Edits to a minibinder against a bacterial ABM domain-containing protein

The target is a bacterial ABM domain-containing protein, shown here in what may be a single domain.

Target sequence: MIYVIATIELEPGSREQFLAAFHALVPLVHAEQGCLEYGPAIDVATGLGPQLPLRSNVVTVMEKWESIEALKTHLIAPHMDEYRTKVSDIVLGMQLQVVEPA

The starting design is a 67-residue minibinder with three helices.

Starting sequence: DARRFSDEERFLLAFARRLMRRARESGSPSAFDEMMAEFQQMAAYMRRNGGIRRRSARRLLILAFLA

Modelled complex:
Amino acid sequence: MIYVIATIELEPGSREQFLAAFHALVPLVHAEQGCLEYGPAIDVATGLGPQLPLRSNVVTVMEKWESIEALKTHLIAPHMDEYRTKVSDIVLGMQLQVVEPA
Amino acid sequence: DARRFSDEERFLLAFARRLMRRARESGSPSAFDEMMAEFQQMAAYMRRNGGIRRRSARRLLILAFLA
Repeated sequence: MIYVIATIELEPGSREQFLAAFHALVPLVHAEQGCLEYGPAIDVATGLGPQLPLRSNVVTVMEKWESIEALKTHLIAPHMDEYRTKVSDIVLGMQLQVVEPA
Repeated sequence: DARRFSDEERFLLAFARRLMRRARESGSPSAFDEMMAEFQQMAAYMRRNGGIRRRSARRLLILAFLA
């Protein structure tokens, strides 16, 4: 079992457009073999001192997969191609972390 | 005009999608790793020959494999 955290930077003002496309993708990813969790998140203010500043043009994708092989199969799935085409104009960058329980 | 891609950038994106289709059809346990190696070799070649900048190659890798 592995955790994946994708930090996606977006064109200013495009986050709602991105989330609409992403919500349409989520059920397709949930149907993939080995998908345990897959969903978008946005920064929330808590008042906690160590919290970094809120990022208004970022979506964090929270994922859990049974295996690295399941993750690799996900990345080449046809519905991922369609999603990437829909959002290519508004995605500025992505950082990917893949971690396992220790 | 950030939404427009050069001919070289469009080629590399189309190449990535062709590699992904091949990997899906292969069924080989190494297909993903071979695909990634081929994409990165092509991107490096294009970068060395002035067809694409390093920043553009990284952006295209991100867009081709957006999670």

The site on the target spans a largely helical stretch from Lys72 to Asp89 and the neighbouring strands, which include Ile8, Glu63 and Met94. All structures and outcomes here are computed predictions, not measurements. Each trial edits the baseline, meaning the best design so far, and is compared with it.

Trial 1. F32S replaces a phenylalanine in binder helix 2 that rests against target Lys72, Leu75 and Ile76. The variant comes out behind in the prediction and is dropped. Ser32 reaches only Lys72, so the likely cost is the lost nonpolar cover over Leu75 and Ile76.

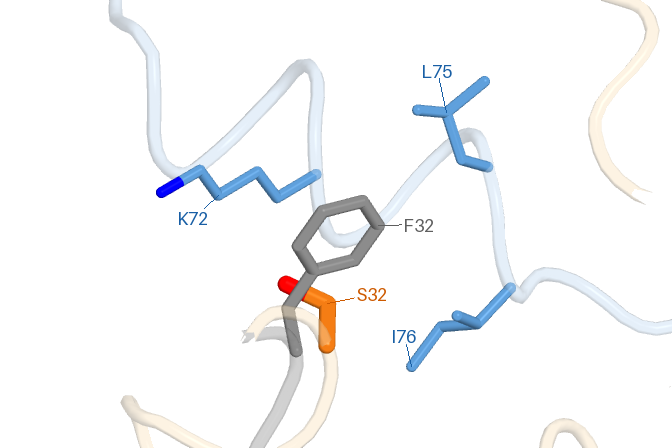
F32S beside target Lys72, Leu75 and Ile76, with the old side chain gray, the new one orange and target residues blue. The close-ups each come from a single predicted structure, whose polar contacts are dashed; only those that persist from model to model count as bonds in the text.

Trial 2. D33T changes the next binder residue, an aspartate that forms a salt bridge with target Lys72. The prediction puts it behind, and Asp33 stays. Thr33 makes no lasting contact with the target, probably because a neutral hydroxyl cannot replace a carboxylate as the lysine's partner.

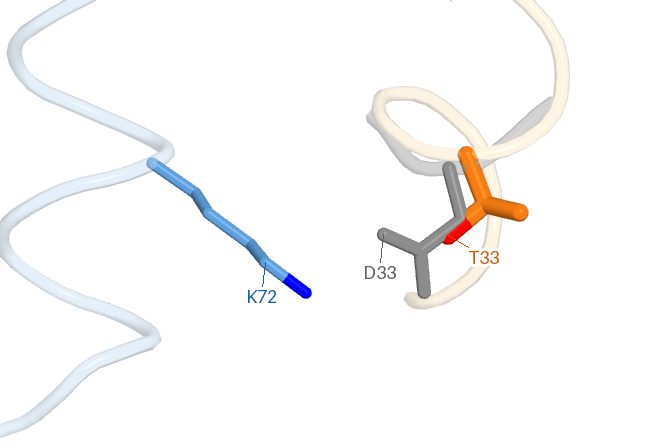
D33T beside target Lys72.

Trial 3. R3N alters the binder's N-terminal loop, where Arg3 lies against target Asp89. The result is level with the baseline, which is retained. Asn3 has no consistent partner, suggesting that the arginine's contact contributes little.

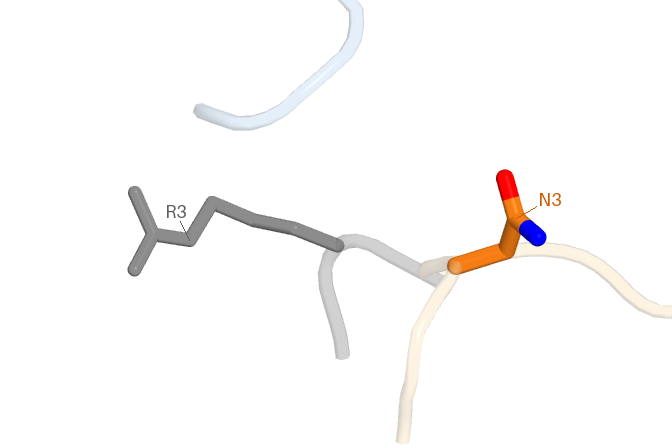
R3N with the old binder laid onto the new pose, and no target residue near enough to draw.

Trial 4. A67T edits the binder's C-terminal residue, which holds target Tyr83 through a backbone hydrogen bond. This design comes out ahead in the prediction and becomes the baseline. Thr67 keeps that bond and adds hydrogen bonds to target Glu63 and His74. Elsewhere, binder Phe5 meets target Ser88, while binder Leu66 leaves target Ile8. The gain plausibly comes from a hydroxyl reaching polar groups that alanine's methyl cannot satisfy.

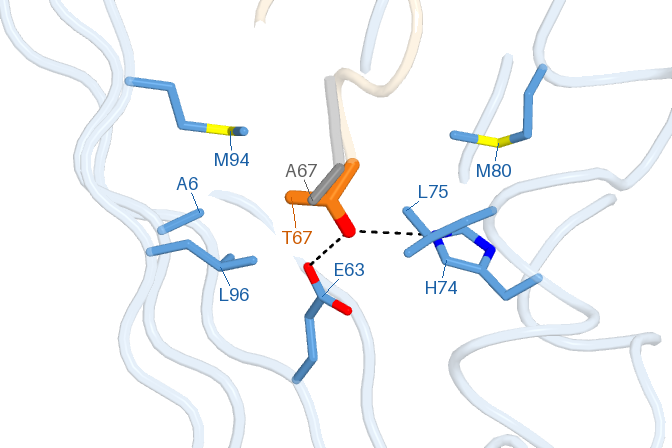
A67T among target Glu63, His74, Leu75, Met80 and Met94.

Trial 5. R17Q replaces an arginine in binder helix 1 that lies along target Asp81 and hydrogen-bonds to its backbone and to Thr85. The edit falls behind in the prediction and is not kept. Gln17 engages neither residue. Binder Met20 also loses target Ile76, and binder Phe5 and Leu63 lose target Ser88. Arginine's reach and multiple hydrogen-bond donors appear to help seat the wider interface.

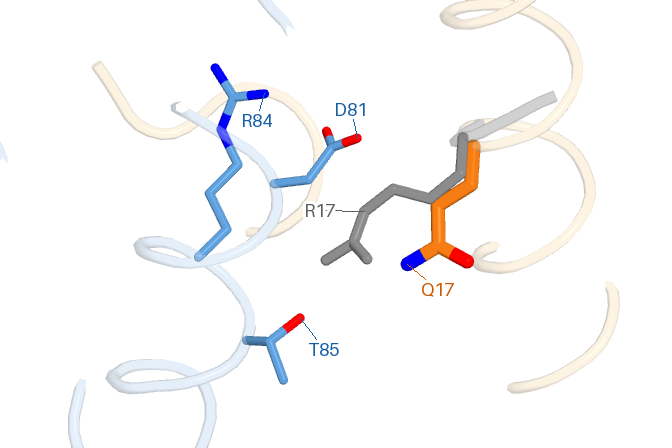
R17Q near target Asp81, Arg84 and Thr85.

Trial 6. L63I swaps isomers in binder helix 3, where Leu63 contacts target Ser88 and Val91. The two designs come out about even, so the baseline stands. Ile63 retains Ser88 but not Val91; a nonpolar side chain of the same size seems adequate here.

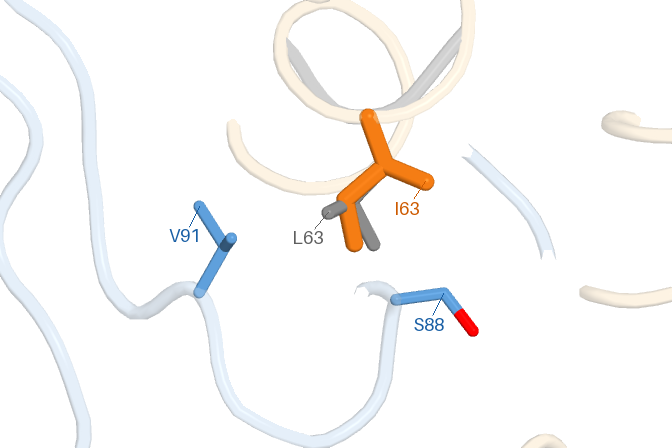
L63I beside target Ser88 and Val91.

Trial 7. R17V + R59K + L63I changes binder Arg17, which bonds to target Asp81 and Thr85; Arg59 in helix 3, which bonds to the backbone of target Ser88; and Leu63, which meets target Ser88 and Val91. Together they come out behind and are discarded. Val17 and Lys59 hold no target residue, Ile63 only grazes target Arg84 and Ser88, and binder Phe5 loses Ser88. Since L63I alone is neutral, the lost arginine hydrogen bonds are the likelier cause, though the two are not separated here.

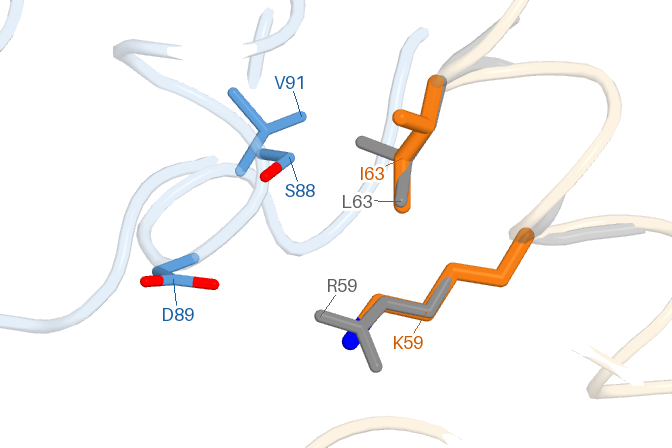
L63I and R59K near target Ser88, Asp89 and Val91.

Trial 8. R4Q + F32Y + D33Y alters binder Arg4, which has no regular target partner, along with Phe32 on target Lys72, Leu75 and Ile76, and Asp33, paired with Lys72. The prediction places this variant far behind, and it is set aside. Its position on the target is too uncertain for contacts to be read. Removing the acid while crowding two tyrosines onto helix 2 may be responsible, but no edit is isolated.

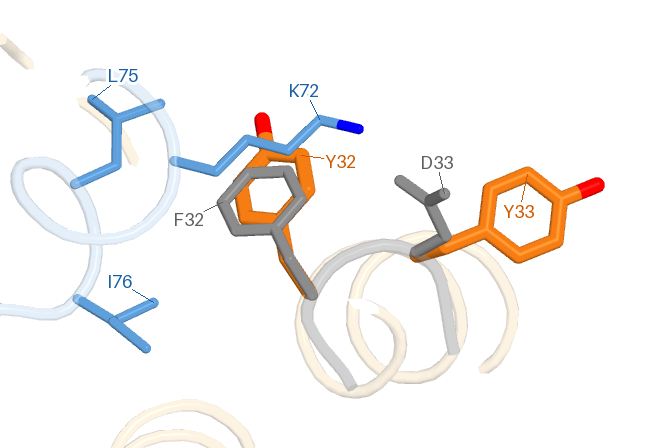
F32Y and D33Y with target Lys72, Leu75 and Ile76.

Trial 9. R24W + F65Q + T67N involves both ends of the site. Arg24 in binder helix 1 lies over target Ile76, Ala77 and Pro78 and bonds to the Ile76 backbone. Binder Phe65 brushes target Leu75, Arg84 and Met94, while Thr67 bonds to target Glu63, His74 and Tyr83. The combination lands far behind and is dropped. No reliable placement is predicted, so contacts cannot explain the result, although disturbing two hydrogen-bonding positions at once is a plausible cause.

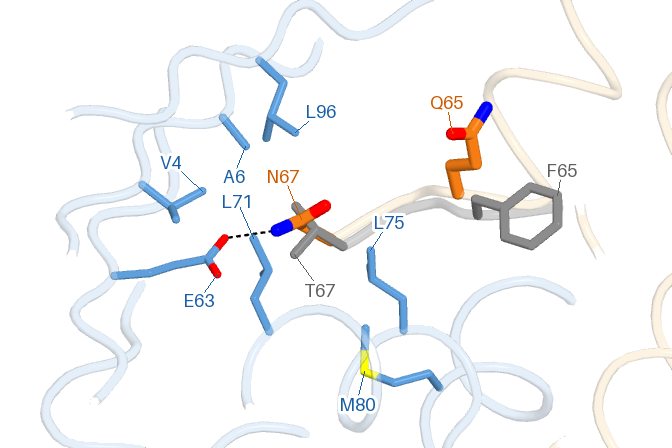
T67N and F65Q near target Ala6, Glu63, Leu75 and Met80.

Trial 10. R4A + I62D + L63I changes the binder's unengaged Arg4, its Ile62 on target Gly93 and Met94, and its Leu63 on target Ser88 and Val91. The variant comes out ahead in the prediction, and all three edits enter the baseline. Ala4 stays unengaged, and Ile63 contacts both of the leucine's partners. Asp62 keeps Gly93 and Met94 and adds a hydrogen bond to the Met94 backbone. Binder Arg59, Leu66 and Thr67 gain packing against target Leu92, Ile8 and Glu63, respectively. A carboxylate accepting a bond from the target strand is a reasonable explanation, but I62D is not tested alone.

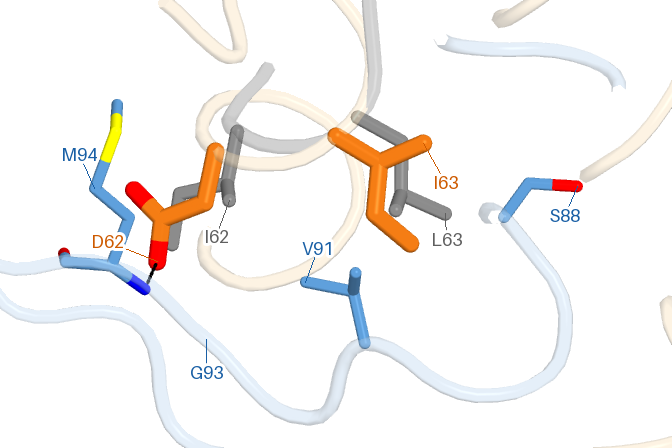
L63I and I62D beside target Ser88, Val91, Gly93 and Met94.

Trial 11. R17L + A23Y + D33W replaces binder Arg17, bonded to target Asp81 and Thr85; Ala23, at the fringe of target Ile76; and Asp33, paired with target Lys72. This design trails far behind in the prediction, leaving the baseline unchanged. Leu17 touches Asp81 without hydrogen bonds, and Trp33 only skims Lys72. Tyr23 settles on Ile76, but binder Met20 and Phe32 lose that residue and Arg24 loses target Ala77. A new backbone bond from binder Thr67 to target Tyr38 does not compensate. Lost polar pairings and crowding around Ile76 may both contribute.

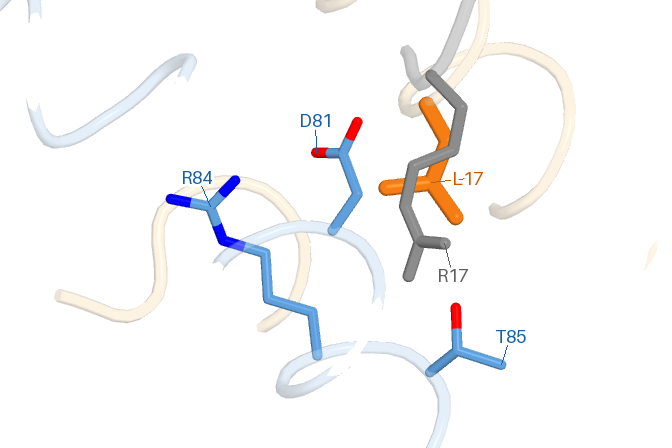
R17L near target Asp81, Arg84 and Thr85.

Trial 12. A2S + F5M + L66F edits both binder termini. Ala2 grazes target Asp89, and Phe5 rests on target Ser88. Leu66 nestles among target Ile8, Tyr83, Arg84, Val91 and Met94, with a backbone bond to Arg84. The set comes out far behind and is not adopted. Ser2 and Met5 lose touch with the target, and Phe66 contacts only target Leu75 and Met94. The tail rearranges: binder Phe65 takes over the Arg84 bond, and Thr67 trades target Glu63 for packing against Tyr83 and Val91. Binder Asp62 also loses target Gly93. The ring may fit the leucine's pocket poorly, though the edits are not separated.

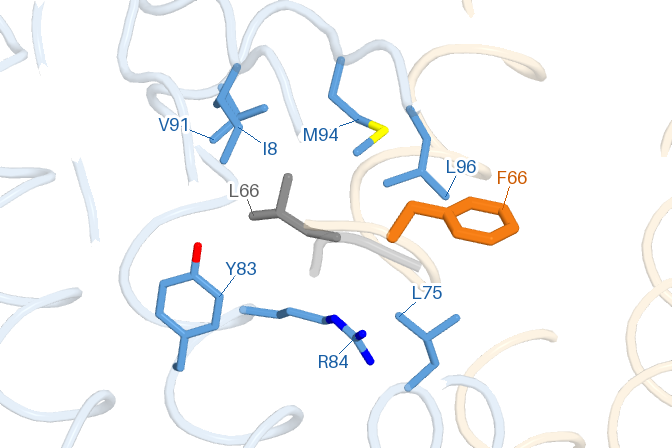
L66F among target Ile8, Leu75, Tyr83, Arg84, Val91 and Met94.

Trial 13. A2V enlarges binder Ala2, which has only slight contact with target Asp89. The prediction is essentially unchanged, and so is the baseline. Val2 is just as marginal against Asp89, consistent with a position outside the main interface.

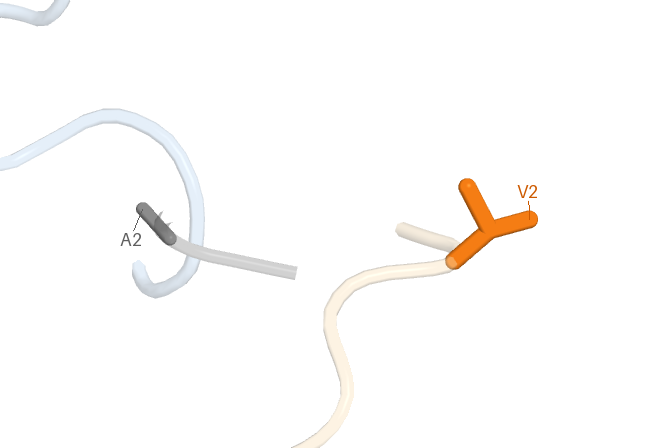
A2V with the old binder laid onto the new pose, and no target residue near enough to draw.

Trial 14. A2P + F65L + T67V changes binder Ala2, close to target Asp89; Phe65, lightly against target Leu75, Arg84 and Met94; and Thr67, bonded to target Glu63, His74 and Tyr83. The variant comes out far behind and is discarded. Pro2 has no target partner, and Leu65 keeps the same light contacts. Val67 retains the Tyr83 backbone bond and lies against target Val61, Glu63 and Met94, but loses the other hydrogen bonds. Valine resembles threonine without its hydroxyl, so that group is the leading suspect, although the accompanying edits may share the cost.

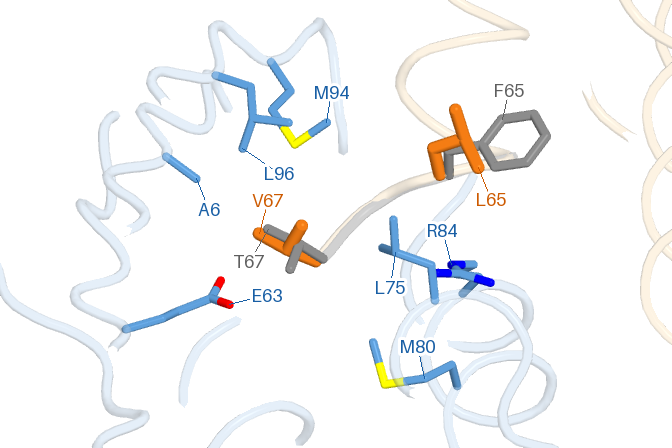
T67V and F65L near target Glu63, Leu75, Arg84 and Met94.

Trial 15. R24M + F32D + A64I touches all three binder helices. Arg24 covers target Ile76 to Pro78, bonds to the Ile76 backbone and forms a salt bridge with target Asp81. Phe32 covers target Lys72, Leu75 and Ile76, and Ala64 makes a backbone bond to target Arg84. The prediction puts the trio far behind, and none is kept. Met24 meets only Lys72 and Ile76, Asp32 disengages, and Ile64 preserves its bond. Binder Arg21 and Glu25 move onto Ile76, with Arg21 also pairing with Asp81. Meanwhile, binder Asp33, Met35 and Ile63 lose target Lys72, Ile76 and Val91, respectively. Replacing the ring with a charge, together with losing Arg24, probably unsettles this nonpolar patch.

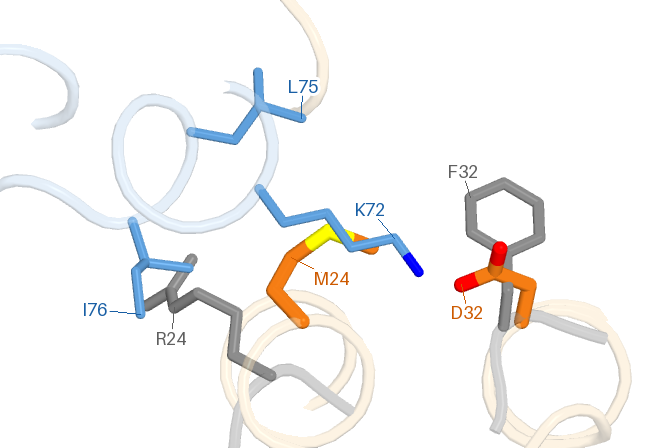
R24M and F32D near target Lys72, Leu75 and Ile76, with the old binder laid onto the new pose.

Trial 16. I63F puts an aromatic ring where binder Ile63 contacts target Ser88 and Val91. This edit comes out far behind in the prediction, and Ile63 stays. Phe63 keeps only Ser88. Binder Arg59 loses its hydrogen bonds to the backbone of both residues, and binder Phe5 loses Ser88, while binder Arg3 gains target Leu92. With leucine and isoleucine both tolerated, the ring is probably too bulky and displaces its neighbours.

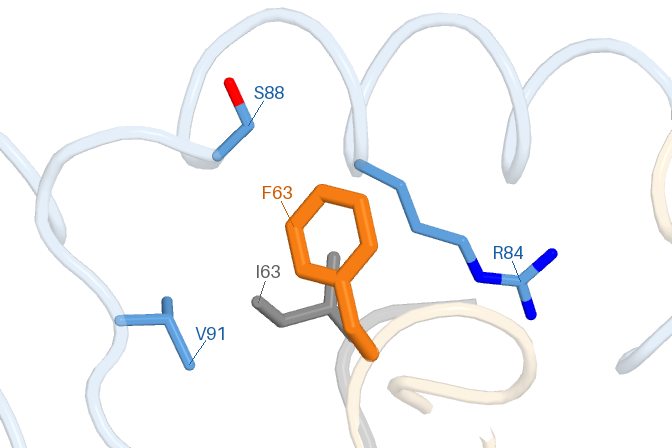
I63F beside target Arg84, Ser88 and Val91.

Trial 17. A2S adds a hydroxyl to binder Ala2, on the edge of target Asp89. It comes out neither ahead nor behind, and the baseline is retained. Ser2 merely brushes target Glu11. This tolerance suggests that the loss in trial 12 arises from F5M, L66F or both.

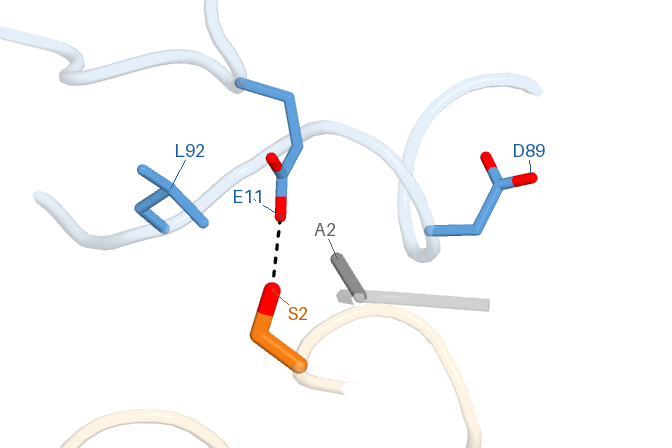
A2S near target Glu11, Asp89 and Leu92.

The best design overall is that of trial 10, carrying R4A + I62D + L63I + A67T. It comes out far ahead of the starting design in the prediction, with a confidently modelled interface.

Final sequence: DARAFSDEERFLLAFARRLMRRARESGSPSAFDEMMAEFQQMAAYMRRNGGIRRRSARRLLDIAFLT

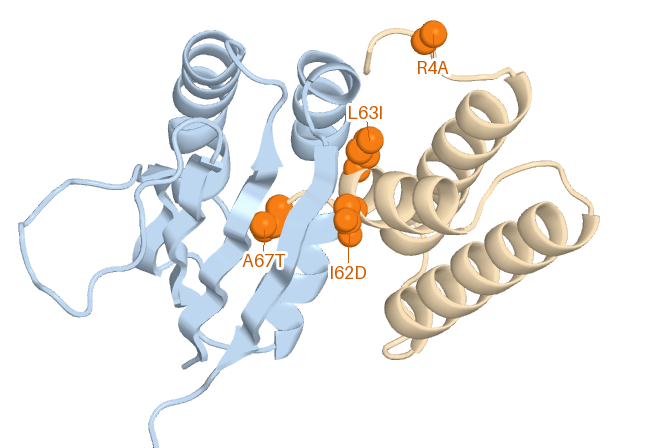
The final complex, with the target pale blue, the binder pale orange and side chains that differ from the start as orange spheres.

Along the target's helical stretch, the predictions favor nonpolar cover bordered by charged partners. Binder Phe32 covers target Leu75 and Ile76, with Met20 and Met35 also against Ile76. An acid at binder position 33 pairs with target Lys72, and an arginine at 17 reaches target Asp81 and Thr85. Binder Arg24 also engages Asp81 and the Ile76 backbone, though it is changed only in combinations.

Toward the target's strands, the predictions favor modest side chains and well-placed hydrogen bonds. Binder position 63 takes leucine or isoleucine against target Ser88 and Val91, and position 67 benefits from threonine bonding to target Glu63 and His74. Evidence from combined edits also supports binder Leu66 in the pocket around target Tyr83 and Met94, Asp62 at the Met94 backbone, and Arg59 at the backbone of target Ser88 and Val91. Binder positions 2 and 3 tolerate the single edits tried. The predictions disfavor a small polar residue at binder position 32, loss of the acid at 33 or the arginine at 17, and an aromatic ring at 63 and probably at 66.